Target, a histidine phosphatase family protein from Pedobacter: MKKLLFFLGCFLVLQQAFAQHSTTVYIVRHAEKQTQDKKNQDPSLNELGKQRAEDLKTYLAKEKIGHIFTTPYKRNQETAAPLAKHLDLGIEFYEAHDTAFLAKRVKQELVGKRILVVGHSNTVIKIAEALGAKLSLKELQEEDYDFIIQLKIKGDKVKSQIKHFGKVHHSSSI

Starting nanobody (the binder), numbered sequentially rather than by an antibody scheme: QVQLVETGGGLVQPGGSLRLSCTASGFTFSSSDNTWYRQAPGKQRELVAVIPKGGDTGNYTDSVRGRFTISRDNTKNMVYLQMNSLKPEDTAVYYCNVMNNTSWGQGTQVTVSS

The predicted pose of the binder on its target:
Amino acid sequence: MKKLLFFLGCFLVLQQAFAQHSTTVYIVRHAEKQTQDKKNQDPSLNELGKQRAEDLKTYLAKEKIGHIFTTPYKRNQETAAPLAKHLDLGIEFYEAHDTAFLAKRVKQELVGKRILVVGHSNTVIKIAEALGAKLSLKELQEEDYDFIIQLKIKGDKVKSQIKHFGKVHHSSSI
Amino acid sequence: QVQLVETGGGLVQPGGSLRLSCTASGFTFSSSDNTWYRQAPGKQRELVAVIPKGGDTGNYTDSVRGRFTISRDNTKNMVYLQMNSLKPEDTAVYYCNVMNNTSWGQGTQVTVSS
């Protein structure tokens, strides 16, 4: 009787602890890319972008990121690479158009974890919305490289903040 | 309608190599990003390699980088995955596809076991 009540009490406490943990998601666009070869549909980062990838590492170094997702393009992987190497983490791929898959993965398998997602100017807002954020922006502009969207997800509640990192590089309209 | 056929899987010892092939009907691989996925038992299907449209080099997840090579032969309309230095954790059903396509072939089983 006492051992059964003890195990049941431990089980209930563990369930409460998991239900109270928040999931944190940081969402950025890939950093600045090379543009000199218009035929190249998979350009690497340019020098500004390489510095921004290092700035992303510095920004997130102490945030205990446990999972990194990028789309399968050089610019996206290279944006996350300094942080991934610093933390000895692998990069997980997702398809740019399949924000529902990413949201399902986060909500079902990564509860209580801290996550970096590297997306594209036309997807980072959609990713945030698929995770439950309500943002006034529909997408980032071509010139918007320094946004970092932070989501804190606890149950059905999502708190969102839009911040900037690294050297200033965004359109004046926001 | 796109139909995808994966071949070349099999049983191989750790450290061994396999070459997977992907054919398609009703589609030309050079007009899209070409992909390889794998699904290990009890896990979700994961994207492991991509060769972008118009590109000649692949992008890989860290778990396979340096060991796997995706390539495209436009003359034969085929996509390949060369897998070297195979490990037990590479055991999975492997699927080829093109980006944004939701139809899947039967896949080809790769089993790495001593």
């Amino acid at each position: 009787m006492k051992k059964l009540l003890f195990f049941l009490g431990c089980f209930l406490v563990l369930q409460q602890a998991f239900a109270q943990h928040s999931t944190t998601v940081y969402i950025v666009r890939h950093a600045e890319k090379q543009t000199q070869d218009k035929k190249n549909q998979d350009p690497s980062l340019n020098e500004l972008g390489k510095q921004r990838a290092e700035d992303l590492k510095t920004y997130l170094a102490k945030e205990k990121i446990g999972h990194i997702f990028t789309t399968p393009y050089k610019r996206n992987q290279e944006t996350a690479a300094p942080l991934a190497k610093h933390l000895d983490l692998g990069i997980e791929f997702y398809e740019a158009h399949d924000t529902a898959f990413l949201a399902k993965r986060v909500k079902q398998e990564l509860v209580g974890k801290r996550i970096l997602v590297v997306g594209h100017s036309n997807t980072v807002i959609k990713i945030a919305e698929a995770l439950g954020a309500k943002l006034s922006l529909k997408e980032l502009q071509e010139e918007d490289y320094d946004f970092i969207i932070q989501l804190k997800i606890k149950g059905d509640k999502v708190k969102s903040q839009i911040k900037h990192f690294g050297k200033v590089h965004h359109s004046s309209s926001i | 309608q796109v139909q995808l056929v994966e071949t070349g899987g099999g049983l191989v010892q750790p450290g061994g190599s396999l070459r997977l092939s992907c054919t398609a009907s009703g589609f030309t691989f050079s007009s899209s990003d070409n992909t390889w996925y794998r699904q290990a038992p009890g896990k979700q299907r994961e994207l492991v390699a991509v060769i972008p449209k118009g590109g000649d080099t692949g992008n890989y997840t860290d778990s396979v980088r340096g060991r796997f090579t995706i390539s495209r032969d436009n003359t034969k309309n085929m996509v390949y995955l060369q897998m070297n230095s195979l490990k037990p954790e590479d055991t999975a059903v492997y699927y080829c596809n093109v980006m944004n396509n939701t139809s899947w072939g039967q896949g080809t089983q790769v089993t790495v076991s001593s």

All structures and binding effects described here were computationally predicted, and none was measured in the laboratory.

## Step 1: Gly55→Ala

Gly55, in CDR2 of the binder, had no persistent contact with the target. Under Gly55→Ala, the predicted affinity rose above that of the starting design, and the variant became the reference, the design on which further substitutions were made and against which they were judged. Ala55 made no persistent contact either, so the contacts did not explain the gain. Alanine allows fewer backbone conformations than glycine and may have steadied the loop.

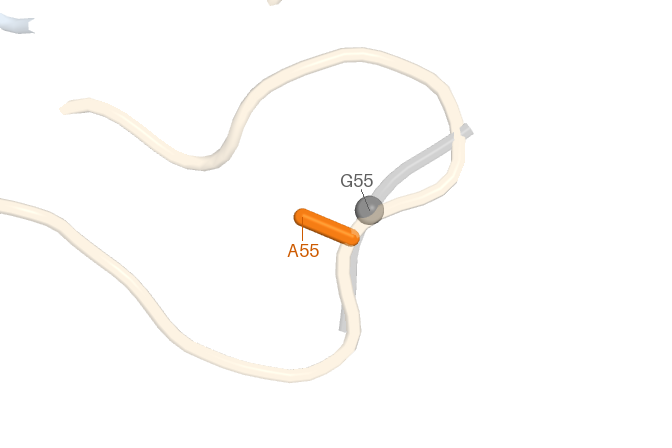
Gly55→Ala, with no target residue near enough to draw; close-ups show the old side chain in gray, the new one in orange and target residues in blue. Here and below, any dashes link polar atoms that lie close in one sampled model; the text follows the consensus of the predictions, so the two can differ.

## Step 2: Pro52→Val

Pro52, also in CDR2, lay against Asp42 and Tyr73 of the target. One would expect the Pro52→Val variant to bind more tightly than the reference, and it was carried forward. Val52 kept both contacts and also reached the target's Gln41. Its branched side chain probably covered more of the surface formed by these loop residues, although removing the proline ring may also have let the backbone adjust.

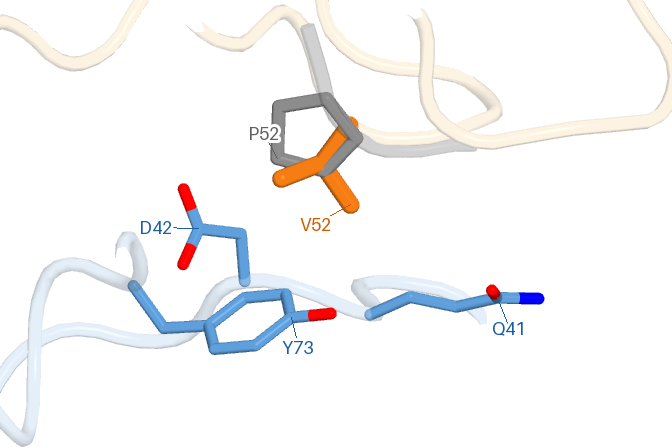
Pro52→Val with target residues Gln41, Asp42 and Tyr73.

## Step 3: Thr57→Asn

The CDR2 residue Thr57 only grazed the target's Lys74. The binder with Thr57→Asn was predicted to bind about as avidly as the reference, and threonine was retained. Asn57 made similarly marginal contact with Lys74. Exchanging one small polar side chain for another apparently mattered little while the position was so loosely engaged.

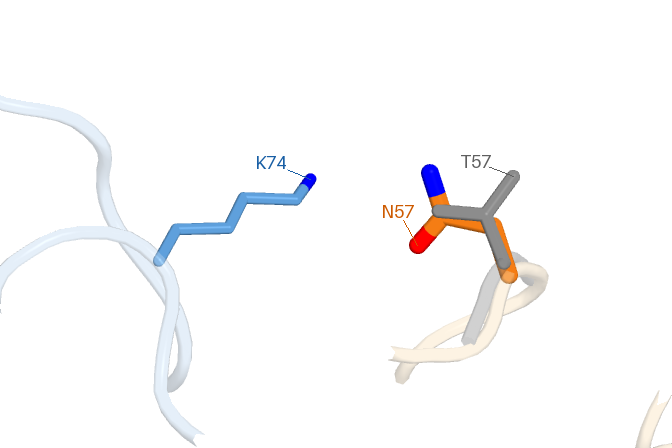
Thr57→Asn with target residue Lys74.

## Step 4: Val52→Ile

Val52 rested on Gln41, Asp42 and Tyr73 of the target. The predicted result of Val52→Ile was poorer binding, and the reference stood. Ile52 touched the same three residues, and the binder's framework residue Gln44 gained a packing contact with the target's Glu109. These contacts did not account for the decline. The added methylene may have been awkwardly placed, enlarging the side chain without reaching a new partner.

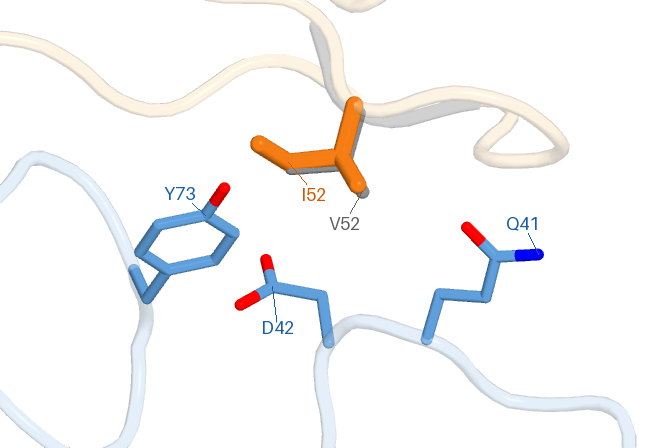
Val52→Ile with target residues Gln41, Asp42 and Tyr73.

## Step 5: Val52→Asn

Here the same valine, packed against the target's Gln41, Asp42 and Tyr73, was exchanged for a polar residue of similar size. Under Val52→Asn, the computed affinity fell sharply, and valine was kept. The variant could not be placed on the target with confidence, leaving no contacts to inspect. A short amide plausibly offered too little packing surface beside the Tyr73 ring, and would have been costly to bury without well-placed hydrogen-bond partners.

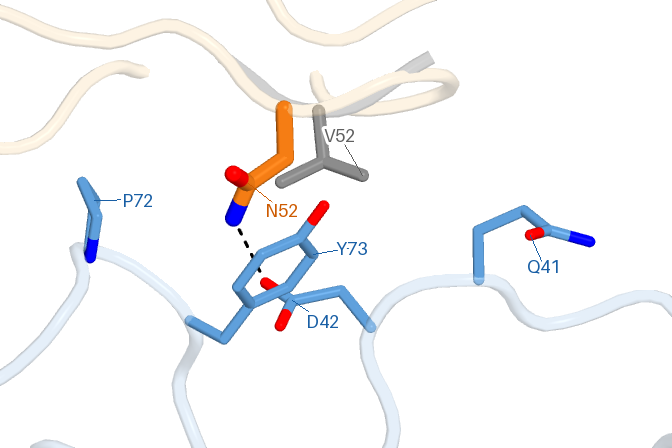
Val52→Asn with target residues Gln41, Asp42, Pro72 and Tyr73.

## Step 6: Lys53→Tyr

Lys53 in CDR2 made only slight contact with the target's Gln41. One would expect the Lys53→Tyr variant to bind far more weakly than the reference, and it was discarded. Tyr53 did pack against Gln41, so closer contact brought no benefit, and the contacts left the loss unexplained. A flexible, positively charged side chain may have suited the neighborhood of the target's Asp42 better than a rigid ring.

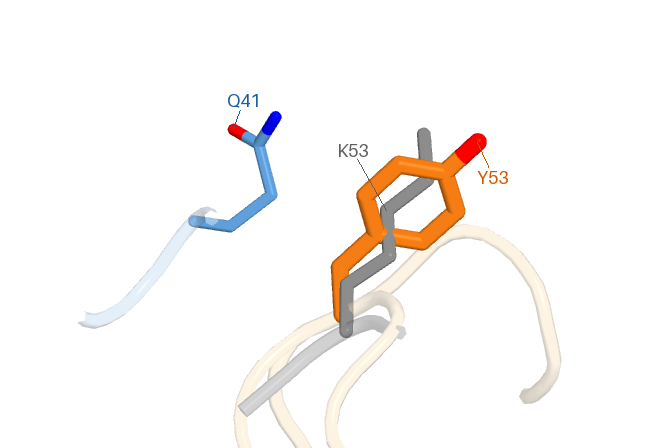
Lys53→Tyr with target residue Gln41.

## Step 7: Asp33→Thr

Asp33, in CDR1, formed a hydrogen bond with the target's Tyr73. The binder with Asp33→Thr was predicted to bind less avidly than the reference, which remained unchanged. Thr33 had no lasting contact with the target. A carboxylate is a good acceptor for a tyrosine hydroxyl, and the shorter, neutral threonine probably could not replace it in this arrangement.

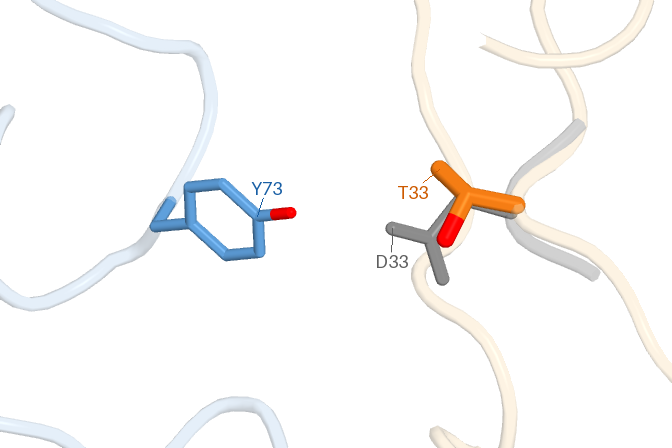
Asp33→Thr with target residue Tyr73.

## Step 8: Met99→Arg

Met99, in CDR3, lay against the target's Glu95. For Met99→Arg, the prediction was improved binding, and the variant became the reference. Arg99 packed against the target's His97 and hydrogen-bonded to it, while the binder's Thr57 gained a hydrogen bond to the target's Lys74. The new bonds may have contributed. A positive charge near the acidic Glu95 could also have helped, although no direct bond to that residue appeared.

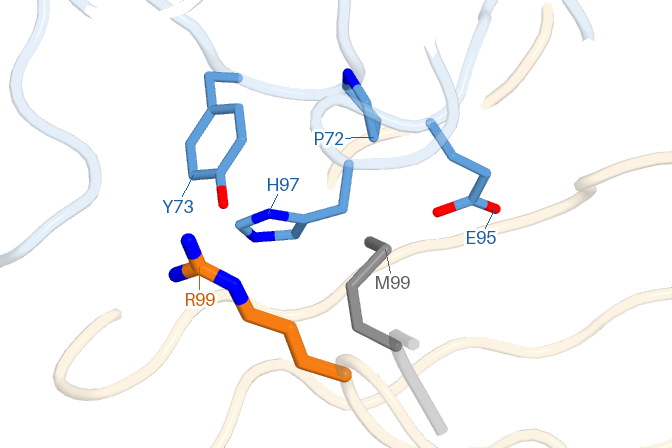
Met99→Arg with target residues Pro72, Tyr73, Glu95 and His97.

## Step 9: Val52→Tyr and Arg99→Lys

Val52 contacted Gln41, Asp42 and Tyr73 of the target, and Arg99 both packed against and hydrogen-bonded to His97. Under Val52→Tyr with Arg99→Lys, the predicted affinity increased, and both substitutions were carried forward.

Tyr52 lay against Asp42, Pro72 and Tyr73, trading Gln41 for Pro72, whereas Lys99 had no steady partner. The binder's Asn59 gained a hydrogen bond to Lys74 and lost one to the Pro72 backbone, and the bond between the binder's Asp33 and Tyr73 disappeared. Aromatic rings pack well against proline and tyrosine, which may have offset the lost bonds, but the effects of the two substitutions could not be separated. The earlier bonds from positions 33 and 99 were evidently dispensable in this design.

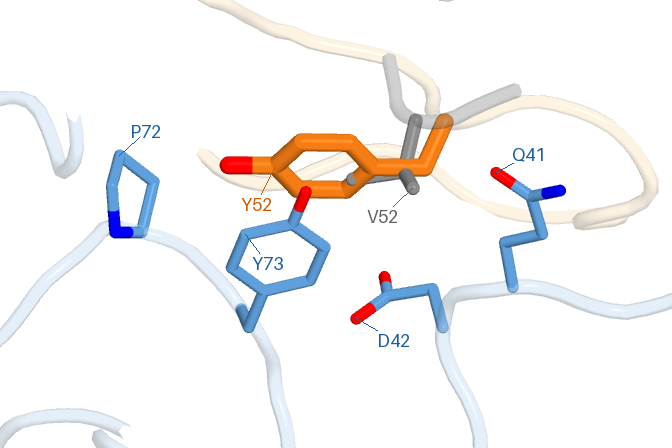
Val52→Tyr with target residues Gln41, Asp42, Pro72 and Tyr73.

## Step 10: Tyr52→Phe and Gly58→Arg

Tyr52 was seated on the target's Asp42, Pro72 and Tyr73, while Gly58, also in CDR2, just brushed Lys74. One would expect the variant with Tyr52→Phe and Gly58→Arg to bind much more weakly than the reference, and neither substitution was kept. No reliable binding orientation emerged. Phenylalanine removed a hydroxyl from a partly polar site, and arginine introduced bulk and positive charge next to Lys74. Either change, or both, could have been responsible.

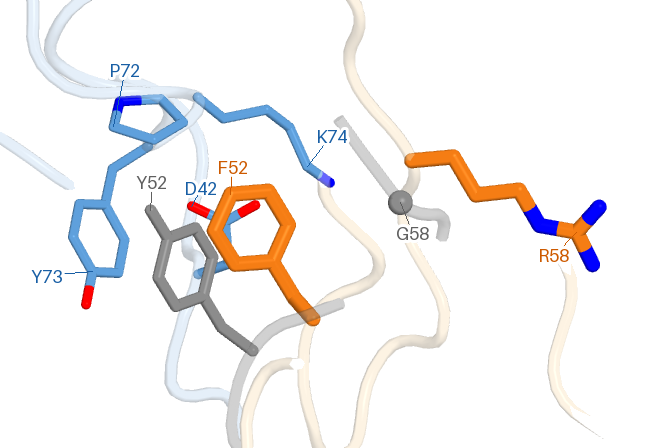
Tyr52→Phe and Gly58→Arg with target residues Asp42, Pro72, Tyr73 and Lys74.

## Step 11: Tyr52→Phe and Asn59→Ser

Asn59 in CDR2 hydrogen-bonded to the target's Asp42, Lys74 and Gln77 and rested on Pro72, which Tyr52 also touched along with Asp42 and Tyr73. The binder with Tyr52→Phe and Asn59→Ser was predicted to bind far less avidly than the reference, and it was set aside. Its placement on the target was again uncertain. Serine was probably too short to bridge the partners of the asparagine amide. Phe52 was common to this step and the previous one, but it was never tested alone, so its share of the loss remained unknown.

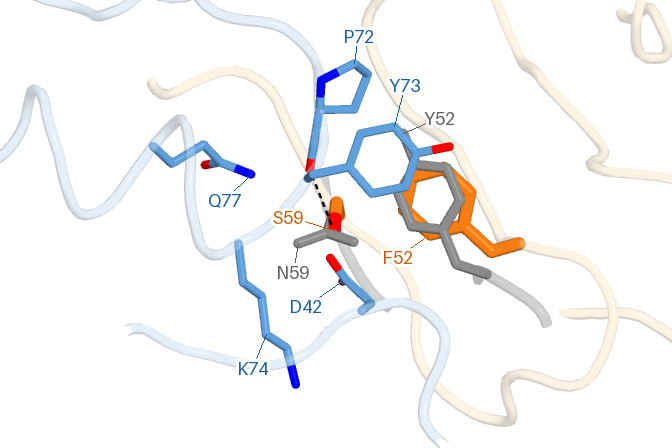
Tyr52→Phe and Asn59→Ser with target residues Asp42, Pro72, Tyr73, Lys74 and Gln77.

## Step 12: Val50→Ile and Tyr52→Asp

The CDR2 residues Val50 and Tyr52 both packed against the target's Pro72, with Tyr52 extending to Asp42 and Tyr73. The computed outcome of Val50→Ile with Tyr52→Asp was much poorer binding, and the reference was retained. No dependable model of the complex was obtained. Aspartate removed the ring and would have placed a negative charge beside Asp42, a plausible source of repulsion. Crowding of Pro72 by the larger Ile50 could not be excluded.

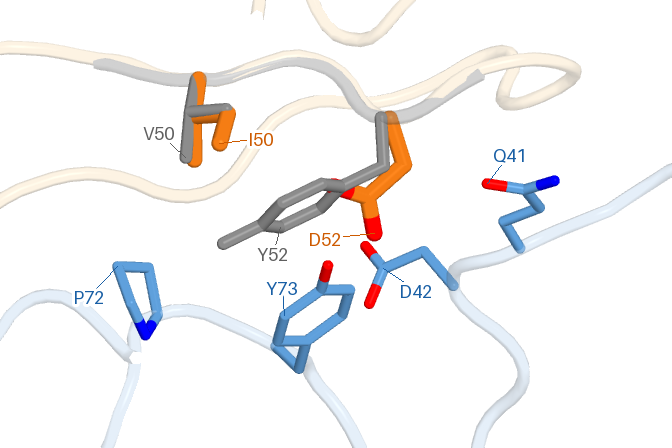
Val50→Ile and Tyr52→Asp, overlaid on the earlier design's pose, with target residues Gln41, Asp42, Pro72 and Tyr73.

## Step 13: Thr57→Leu

By this stage, Thr57 hydrogen-bonded to the target's Lys74 through both its backbone and its side chain. Under Thr57→Leu, the modelled affinity dropped steeply, and threonine stayed. The position of the variant on the target could not be resolved. Leucine has no side-chain acceptor and would have set a larger hydrocarbon group against a charged amine. Together with the neutral result for asparagine in step 3, this suggested a preference for a small polar residue.

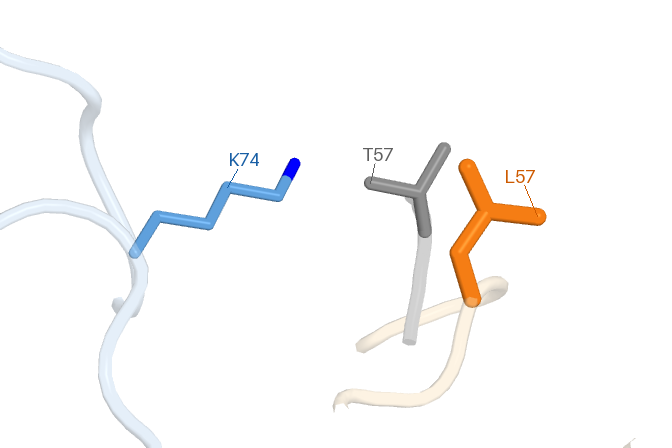
Thr57→Leu with target residue Lys74.

## Step 14: Tyr52→Gly and Gly54→His

Tyr52 covered the target's Asp42, Pro72 and Tyr73, and Gly54 in CDR2 lightly touched Lys39 and Asn40. One would expect the variant with Tyr52→Gly and Gly54→His to bind far more weakly than the reference, and it was not pursued. The prediction settled on no trustworthy binding mode. Glycine at position 52 removed all side-chain packing there, while histidine at position 54 may have crowded the target loop or strained CDR2. Their contributions were not isolated.

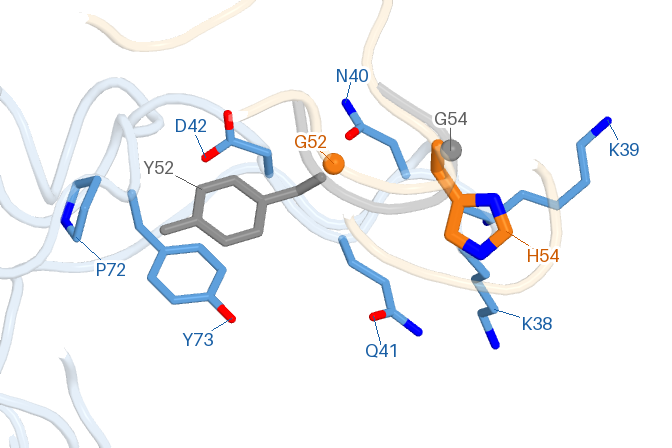
Tyr52→Gly and Gly54→His, overlaid on the earlier design's pose, with target residues Lys38 to Asp42, Pro72 and Tyr73.

## Step 15: Asn59→Val

Asn59 linked the target's Asp42, Lys74 and Gln77 through hydrogen bonds while lying against Pro72. The binder with Asn59→Val was predicted to bind much less avidly than the reference, so asparagine was kept. The variant adopted a different pose, in which Val59 packed against Asp42, Pro72 and Tyr73 without hydrogen bonds. Nonpolar contact apparently could not replace a polar network that had helped to orient the binder.

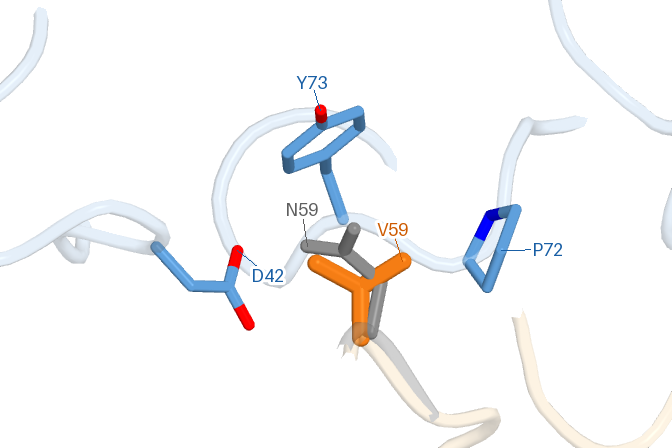
Asn59→Val, with the earlier binder overlaid on the new pose, beside target residues Asp42, Pro72 and Tyr73.

## Step 16: Tyr52→His and Thr57→Ser

Tyr52 packed against Asp42, Pro72 and Tyr73 of the target, and Thr57 held Lys74 through backbone and side-chain hydrogen bonds. For Tyr52→His with Thr57→Ser, the prediction was improved binding, and the pair entered the reference.

His52 still lay against Asp42 and Tyr73 and now hydrogen-bonded to the Pro72 backbone, while Ser57 preserved both bonds to Lys74. The binder's Asn59 regained its bond to the Pro72 backbone and gave up the one to Lys74, and its framework residue Leu47 gained contact with the target's Glu95. Histidine combines a flat ring with a donor for a backbone carbonyl, which offered a plausible explanation, although neither substitution was tested alone.

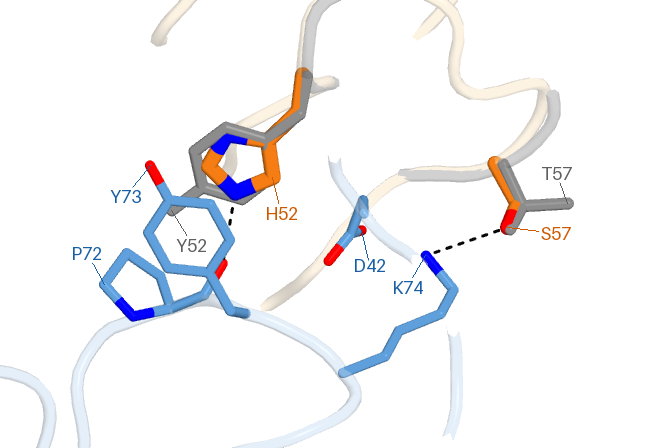
Tyr52→His and Thr57→Ser with target residues Asp42, Pro72, Tyr73 and Lys74.

## Step 17: Asn59→Asp

Asn59 now hydrogen-bonded to the target's Asp42, Gln77 and Pro72 backbone, and also packed against Pro72. Under Asn59→Asp, the predicted affinity decreased greatly, and the reference was unchanged. The variant had no well-defined placement on the target. Aspartate has nearly the same shape as asparagine but cannot donate side-chain hydrogen bonds when ionized. It probably lost the bonds to Asp42 and the Pro72 carbonyl and was repelled by Asp42.

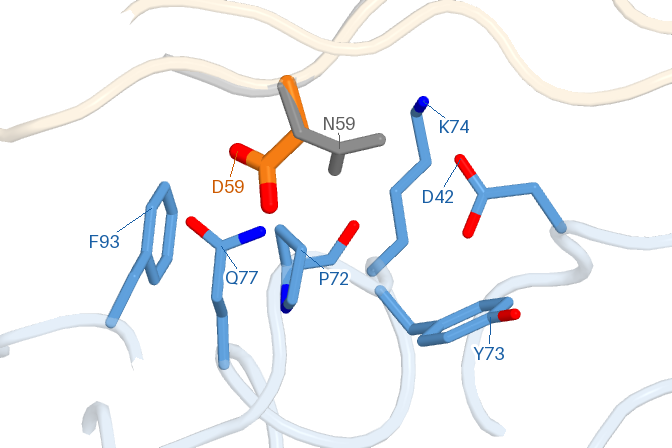
Asn59→Asp, overlaid on the earlier design's pose, with target residues Asp42, Pro72, Tyr73, Lys74, Gln77 and Phe93.

## Final design and target preferences

The best design was that of step 16, which differed from the start by Pro52→His, Gly55→Ala, Thr57→Ser and Met99→Lys. It was predicted to bind far better than the starting nanobody, through a confidently modelled interface.

Final sequence: QVQLVETGGGLVQPGGSLRLSCTASGFTFSSSDNTWYRQAPGKQRELVAVIHKGADSGNYTDSVRGRFTISRDNTKNMVYLQMNSLKPEDTAVYYCNVKNNTSWGQGTQVTVSS

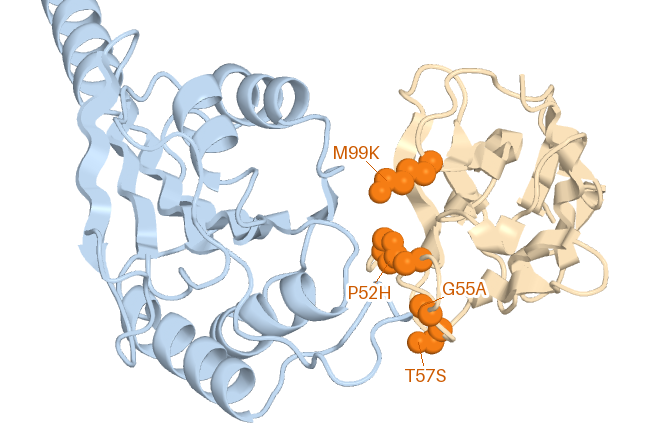
The final complex, with the target in pale blue, the binder in pale orange and side chains differing from the start as orange spheres.

CDR2 and the framework carried this interface. In CDR2, Val50, His52 and Asn59 converged on the target's Pro72, Lys53 packed against Gln41 and formed a backbone-to-backbone hydrogen bond with it, and Ser57 engaged Lys74. In the framework, Tyr37 hydrogen-bonded to the target's Glu95, Leu47 lay against Phe93 and Glu95, Thr61 rested on Phe93, Asp62 bonded to the Ile91 backbone, and Arg65 bonded to Gln77. These framework positions were never varied, so their preferences remained untested.

The predictions favored a neutral amide at binder position 59, able to bond to Asp42, Gln77 and the Pro72 backbone, and a small hydroxyl-bearing residue at position 57, facing Lys74. At position 52 they favored packing against Asp42 and Tyr73, supplied by valine and, in the better paired variants, by a ring with a polar group, tyrosine or histidine. They also favored lysine over tyrosine at 53, alanine over glycine at 55, and a basic residue at 99, although neither Ala55 nor Lys99 made steady contact.

The predictions argued against valine or aspartate at 59, leucine at 57, asparagine or isoleucine at 52, and threonine in place of Asp33, at least while that residue bonded to Tyr73. Phenylalanine, aspartate and glycine at 52, serine at 59, and larger residues at 50, 54 and 58 fared poorly only in pairs and could not be blamed individually. Overall, the models favored close packing around the target's Pro72 and Tyr73 combined with well-matched hydrogen bonds, and disfavored trading those polar groups for hydrophobic bulk or placing a negative charge beside Asp42.